Side-chain changes in a minibinder against a LytTR family regulator

The starting design is an 87-residue minibinder that lays its sixth strand alongside a strand of its target, a LytTR family transcriptional regulator from Winogradskyella sp.

Target sequence: MINNSLTNLESNLNPFNFLRTNRTFIVNKQAISKISTYKNPRLKLILNTKLAKDIIVSREKVNTFKNWLDK

Starting binder: EEIKFPGPFEFELEDPNTRKKRKYTVVGASVEKFKNENGEERGLVQVPLRDGENGKPQLTIVVELPADFKVEDEKYLKELLRLLLEQ

Computed backbone of the complex, before any changes:
Amino acid sequence: MINNSLTNLESNLNPFNFLRTNRTFIVNKQAISKISTYKNPRLKLILNTKLAKDIIVSREKVNTFKNWLDK
Amino acid sequence: EEIKFPGPFEFELEDPNTRKKRKYTVVGASVEKFKNENGEERGLVQVPLRDGENGKPQLTIVVELPADFKVEDEKYLKELLRLLLEQ
């Protein structure tokens, strides 16, 4: 029986913690290390590892993204 | 670290841009391990969803998971994709 493992996975996969930032990336909140301005009003997400590419939050997603962070 | 799956996983999900069902193929993932602020070992996981086994990524899932999570588990990948694409 894997109830404990499944419970941990469901906690990490909670859709509340994921957002589609643009057409090509869906990112979970915990993967974001830093947020900077990219080209007004877009934002750049810097991830927790140096090897991962930065992710751009599209103009249409910026407000949704900011509200999502406050949750 | 690159993880190549023993065989491709194929998913059919609705594309939110076109509203049409689209098949995605997952052949592997990349995982970069690190320790977070609390000293817990974590993995930054990127899962490209491709147009066919040899296609270019069409959508990439970027997720931070516990270091012991098995990204090649098809059941959990399907559930992850279902949850994320319904948003």
């Amino acid at each position: 029986m894997i109830n404990n493992s499944l419970t941990n996975l469901e906690s990490n996969l909670n859709p509340f913690n994921f957002l589609r930032t643009n057409r090509t990336f869906i990112v979970n909140k915990q993967a974001i290390s830093k947020i900077s301005t990219y080209k007004n009003p877009r934002l750049k997400l810097i991830l927790n590892t140096k090897l991962a590419k930065d992710i751009i939050v599209s103009r249409e997603k910026v407000n949704t993204f900011k509200n999502w962070l406050d949750k | 670290e690159e993880i190549k799956f023993p065989g491709p996983f194929e998913f059919e999900l609705e594309d939110p841009n076109t509203r049409k069902k689209r098949k995605y193929t997952v052949v592997g993932a990349s995982v970069e391990k690190f320790k977070n602020e609390n000293g817990e070992e974590r993995g930054l996981v990127q899962v490209p969803l491709r147009d066919g086994e040899n296609g270019k990524p069409q959508l990439t899932i970027v997720v931070e998971l516990p270091a012991d999570f098995k990204v090649e588990d098809e059941k959990y990948l399907k559930e992850l994709l279902r949850l994320l694409l319904e948003q």

The binder's Thr60 and Val62 pair through backbone hydrogen bonds with target Thr24, Ile26 and Asn28. Its fourth and fifth strands meet the target around Leu47 to Leu51, while its helix covers target Leu9, Leu13 and Phe18. All structures and binding effects here are computed, and only experiments could confirm them. Each variant is built on the template, the best design so far, and compared with it.

What happens when the binder takes E32R, F34L and L83F together? Predicted affinity falls. The original side chains touch target Leu51, Asn48 and Thr49, and Pro15, respectively. The variant cannot be placed reliably, so its contacts are unknown.

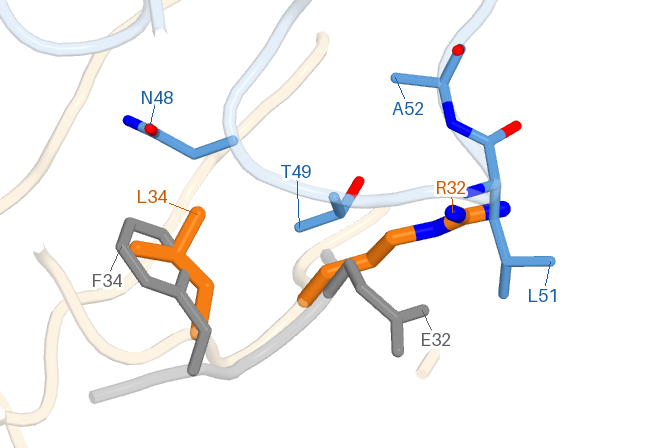
E32R and F34L on the earlier pose, near target Asn48, Thr49 and Leu51, with old side chains gray, new ones orange and target residues blue. Only one of the repeated predictions is pictured each time, with dashes for its possible hydrogen bonds; the discussion ignores those that don't recur across predictions.

How does R50Q, in the fifth strand, fare alone? It is predicted to weaken binding. Binder Arg50 has no lasting target contact and the variant's placement is uncertain, so contacts offer no explanation.

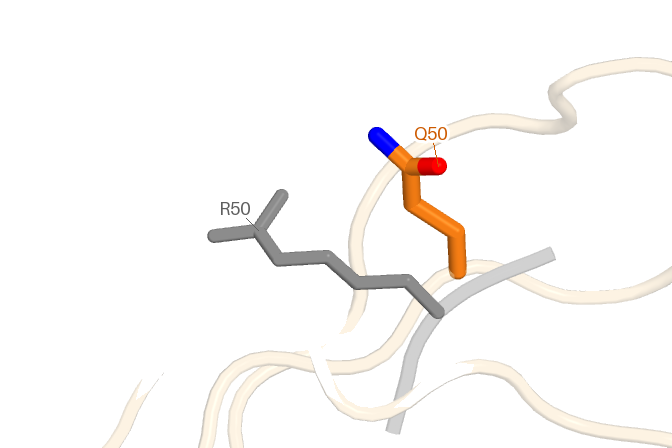
R50Q on the earlier pose, with no target residue close enough to draw.

What about L65Q, F69E and L80Y? The variant underperforms in silico and has no dependable pose. In the template, Leu65 grazes target Asn12, Phe69 meets target Leu9, and Leu80 covers target Leu13 and Phe18. More polar replacements may suit this mostly greasy surface poorly.

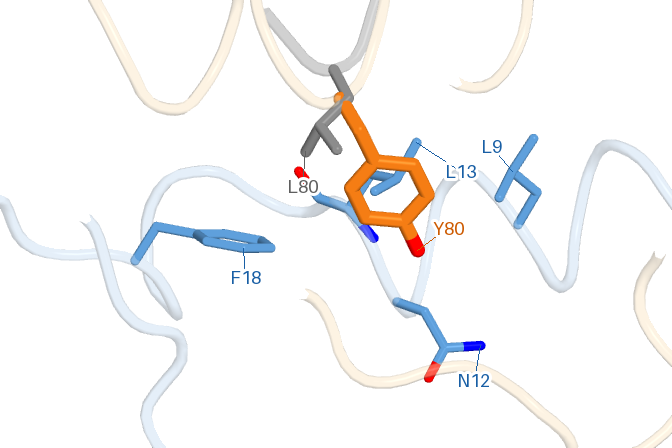
L80Y on the earlier pose, beside target Leu9, Leu13 and Phe18.

Does pairing E32D with L80F change anything? It is expected to reduce affinity. The acid beside target Leu51 shortens, and a rigid ring replaces the leucine against target Leu13 and Phe18. Either could spoil the fit, but the new arrangement is unresolved.

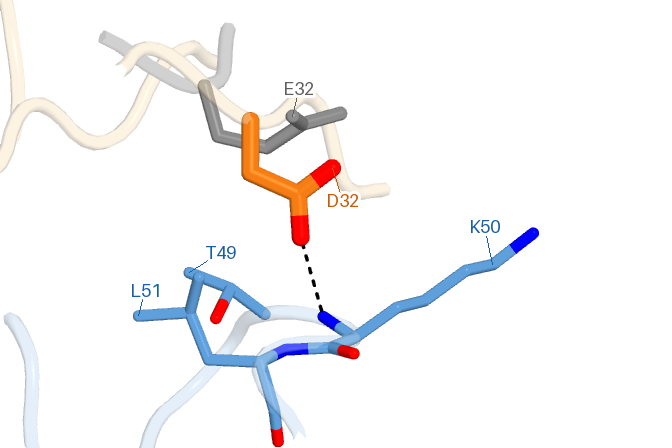
E32D beside target Thr49, Lys50 and Leu51.

How does the sixth strand respond to Q58F, L59H and V63I? The variant is less likely to bind, by the model, and its position is unclear. The template's Gln58 only brushes the target, but its Leu59 lies against target Arg20 and Thr24 to Ile26, and its Val63 against target Phe18 and Asn28. Changing their shape or polarity may disturb that packing.

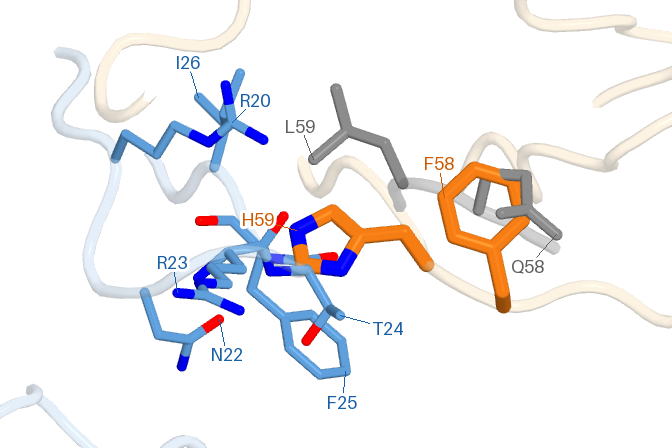
L59H and Q58F on the earlier pose, near target Arg20, Thr24, Phe25 and Ile26.

What follows from K23R and E64N? Predicted affinity rises sharply, and this variant becomes the template. In the third strand, Arg23 hydrogen-bonds to target Asn8, where lysine had no steady partner. In the sixth, Asn64 keeps glutamate's contacts with target Ala31 and Asn48, but trades a hydrogen bond with target Asn28 for one to the backbone of Gln30. An amide can donate hydrogen bonds as a carboxylate cannot, which may help, though neither substitution is tested alone. The pose also shifts, bringing binder Phe11 and Glu12 onto target Leu9.

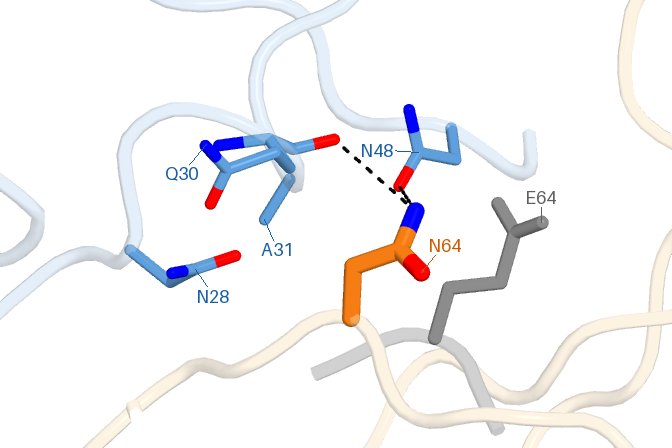
E64N, with the old binder laid onto the new pose, near target Asn28, Gln30, Ala31 and Asn48.

Where do N17S and I61T lead? They are predicted to weaken binding greatly, leaving no trustworthy pose. The binder's loop residue Asn17 only skims the target, whereas its Ile61 rests on target Phe18. Smaller, polar threonine is plausibly a poorer partner for that ring.

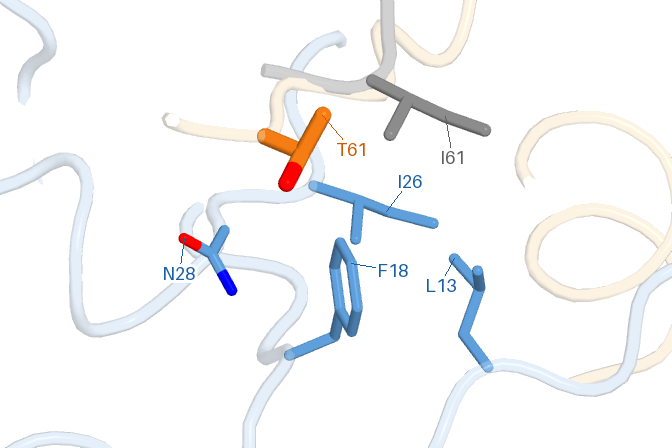
I61T on the earlier pose, near target Leu13, Phe18 and Ile26.

And if the substitutions are E14L, F34P and I61W? The variant is far less likely to bind, by the model, which cannot settle its position. The template's Glu14 pairs with the backbone of target Ser11, its Phe34 touches target Asn48, and its Ile61 meets target Phe18. Proline may disrupt the fourth strand, or tryptophan may crowd the interface.

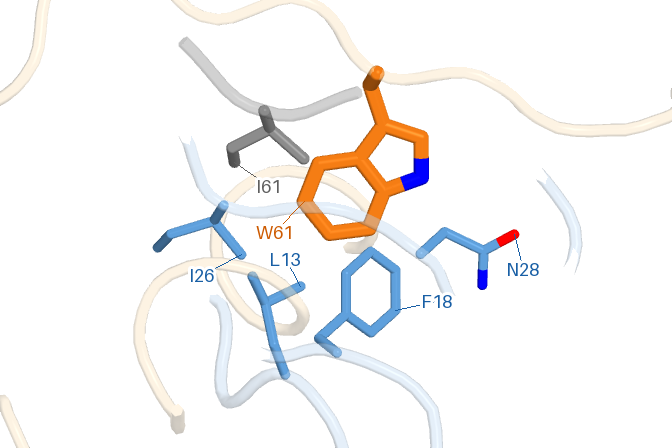
I61W on the earlier pose, near target Leu13, Phe18 and Ile26.

What does the loop substitution P57E do? Predicted affinity falls steeply, and no reliable pose emerges. Binder Pro57 makes no stable target contact, so contacts do not explain this; its rigidity might help shape the loop.

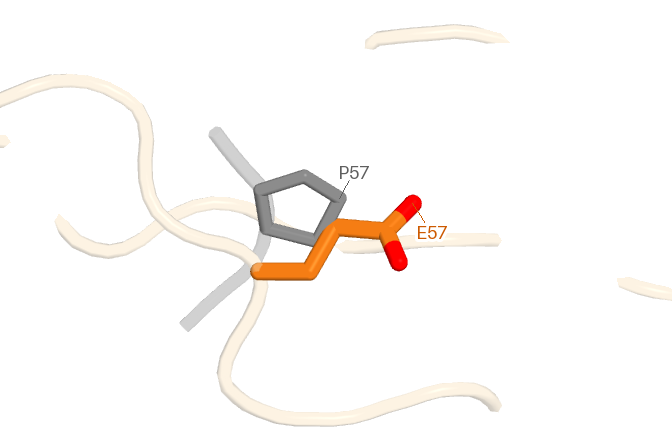
P57E on the earlier pose, with no target residue near enough to show.

How about Y24V in the third strand? It is expected to enhance affinity and is carried forward. Tyrosine had no consistent contact, while Val24 packs against target Leu6. Valine is compact, nonpolar and comfortable in strands, which may allow a closer fit. The pose shifts again: binder Phe11 and Glu12 release target Leu9, while binder Glu14, Pro16 and Asn17 engage target Ser11 or Asn12.

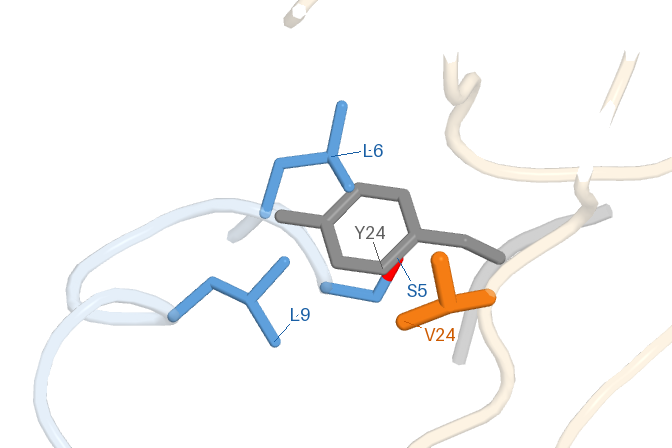
Y24V, with the old binder laid onto the new pose, near target Ser5, Leu6 and Leu9.

What comes of L13Y, P16K and I61L? The variant outperforms the template in silico and replaces it. Where binder Leu13 merely grazed target Leu9 and Asn12, Tyr13 packs against both and hydrogen-bonds to the target backbone at Ser5 and Leu9. Lys16 exchanges proline's contact with target Ser11 for packing and hydrogen bonds with target Asn12. Leu61 keeps target Ile26 and adds Phe18. Tyrosine's hydroxyl, the backbone NH that proline lacks and leucine's different branching could each contribute.

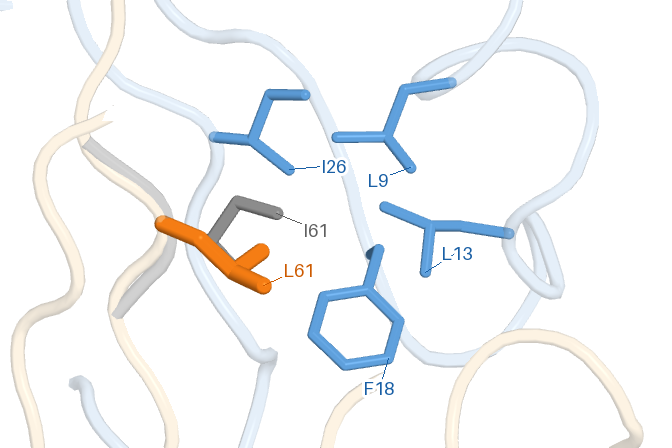
I61L among target Leu9, Leu13, Phe18 and Ile26.

What is the effect of E37K, E41D and Q46I? They are expected to reduce affinity substantially. Of the old residues, only the fifth strand's Gln46 even brushes the target, at Phe25 and Ala52, and no replacement holds a contact. Binder Asn64 loses hydrogen bonds to target Asn28 and Asn48, suggesting an indirect effect.

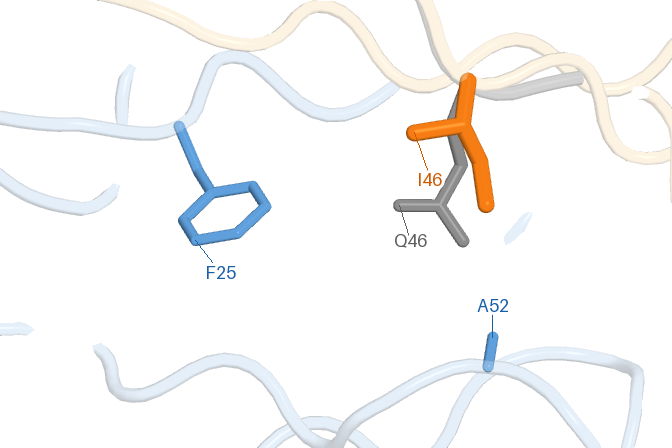
Q46I beside target Phe25 and Ala52.

How do R22D and L44F compare with the template? They underperform by a wide margin in silico. Binder Arg22 leans on target Asn8, whereas Asp22 hydrogen-bonds to it and touches target Ser5. Phe44 retains leucine's contacts with target Ala31, Leu47 and Thr49 and adds Asn48. Yet binder Tyr13, Phe34 and Leu61 each lose a contact, perhaps because the larger ring unsettles the fit.

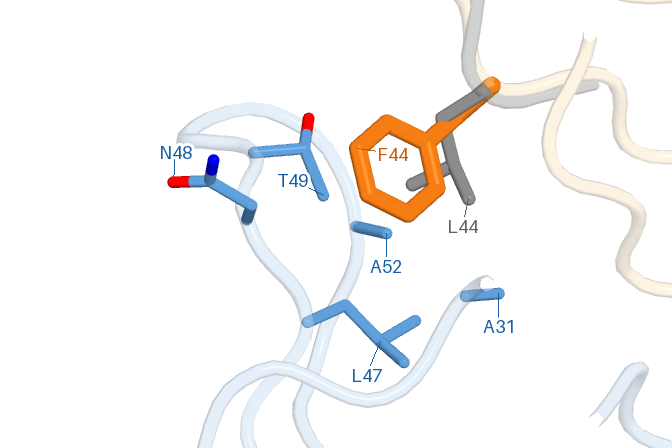
L44F near target Ala31, Leu47, Asn48 and Thr49.

What if L44F comes with G52A instead? Predicted affinity again falls sharply, this time without a credible pose. The binder's loop residue Gly52 has no regular target partner. Both results suggest that leucine better fits target Ala31, Leu47 and Thr49, although L44F is never tested alone.

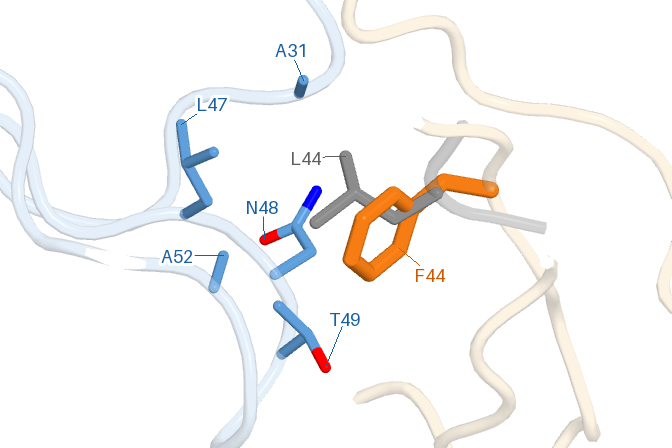
L44F beside target Ala31, Leu47, Thr49 and Ala52.

And R22D with R50Q? The pair is predicted to weaken binding. Asp22 again hydrogen-bonds to target Asn8, and Gln50, like arginine, only skims target Leu6. The cost may lie in hydrogen bonds lost elsewhere, from binder Tyr13 to target Ser5 and from binder Asn64 to target Asn28.

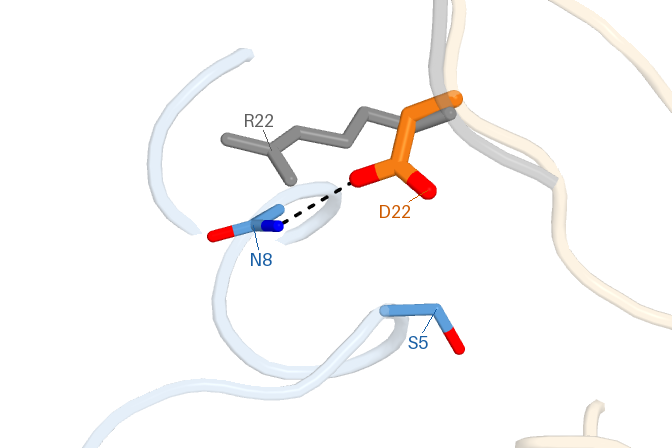
R22D beside target Ser5 and Asn8.

What happens when V24Y restores the original tyrosine? The variant is much less likely to bind, by the model. Val24 touches target Ser5 and Leu6, but Tyr24 keeps only Ser5, and binder Tyr13 and Lys16 lose hydrogen bonds to the target backbone. This supports the inference that a compact side chain lets the region sit closely.

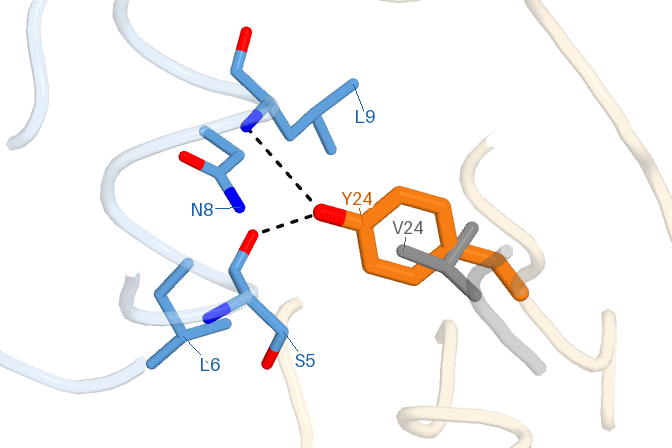
V24Y near target Ser5, Leu6, Asn8 and Leu9.

What do R50Q, P57E and N64V do together? Predicted affinity falls. Gln50 still just grazes target Leu6, and Glu57 gains a hydrogen bond to target Asn4. Val64 stays against target Gln30 and Ala31 but lacks asparagine's hydrogen bonds to target Asn28, Gln30 and Asn48. That loss may matter, though the other two substitutions each underperformed alone on earlier templates.

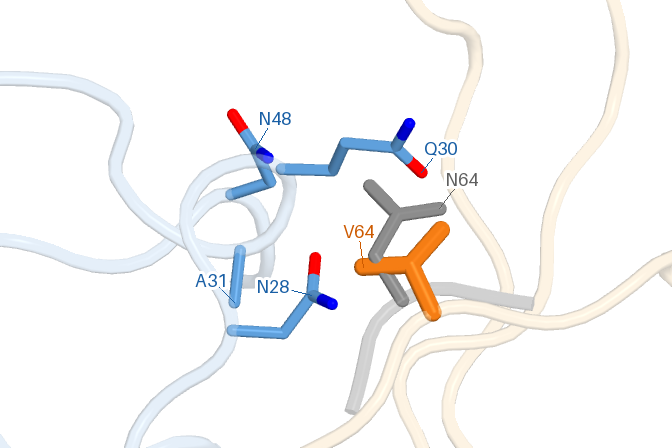
N64V near target Asn28, Gln30, Ala31 and Asn48.

The best design overall carries L13Y, P16K, K23R, Y24V, I61L and E64N. Its interface is modelled with confidence, and its predicted affinity is far above that of the start.

Final binder: EEIKFPGPFEFEYEDKNTRKKRRVTVVGASVEKFKNENGEERGLVQVPLRDGENGKPQLTLVVNLPADFKVEDEKYLKELLRLLLEQ

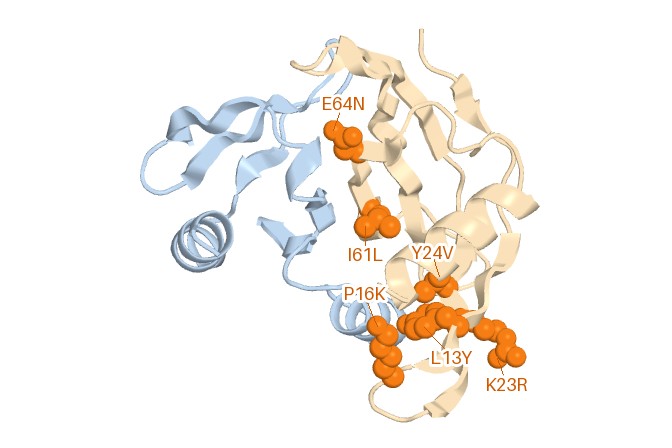
The final complex, with the target pale blue, the binder pale orange and side chains that differ from the start as orange spheres.

The predictions favor a binder whose Thr60 and Val62 pair with the target backbone from Thr24 to Asn28, flanked by aliphatic side chains. Binder Leu59, Leu61 and Val63 cover the target's Phe18, Phe25 and Ile26, while binder Leu44 and Phe34 fit around target Leu47 to Thr49. At binder position 64, a neutral amide appears to suit target Gln30 and Asn48. Against the target's first helix, the predictions favor compact valine at binder position 24 and, as parts of combined changes, hydrogen-bonding Tyr13, Lys16 and Arg23.

They disfavor tyrosine at binder position 24 and the substitutions R50Q and P57E. With less certainty, since these came with other changes, they also disfavor phenylalanine at 44, threonine or tryptophan at 61, aspartate at 22 and valine at 64.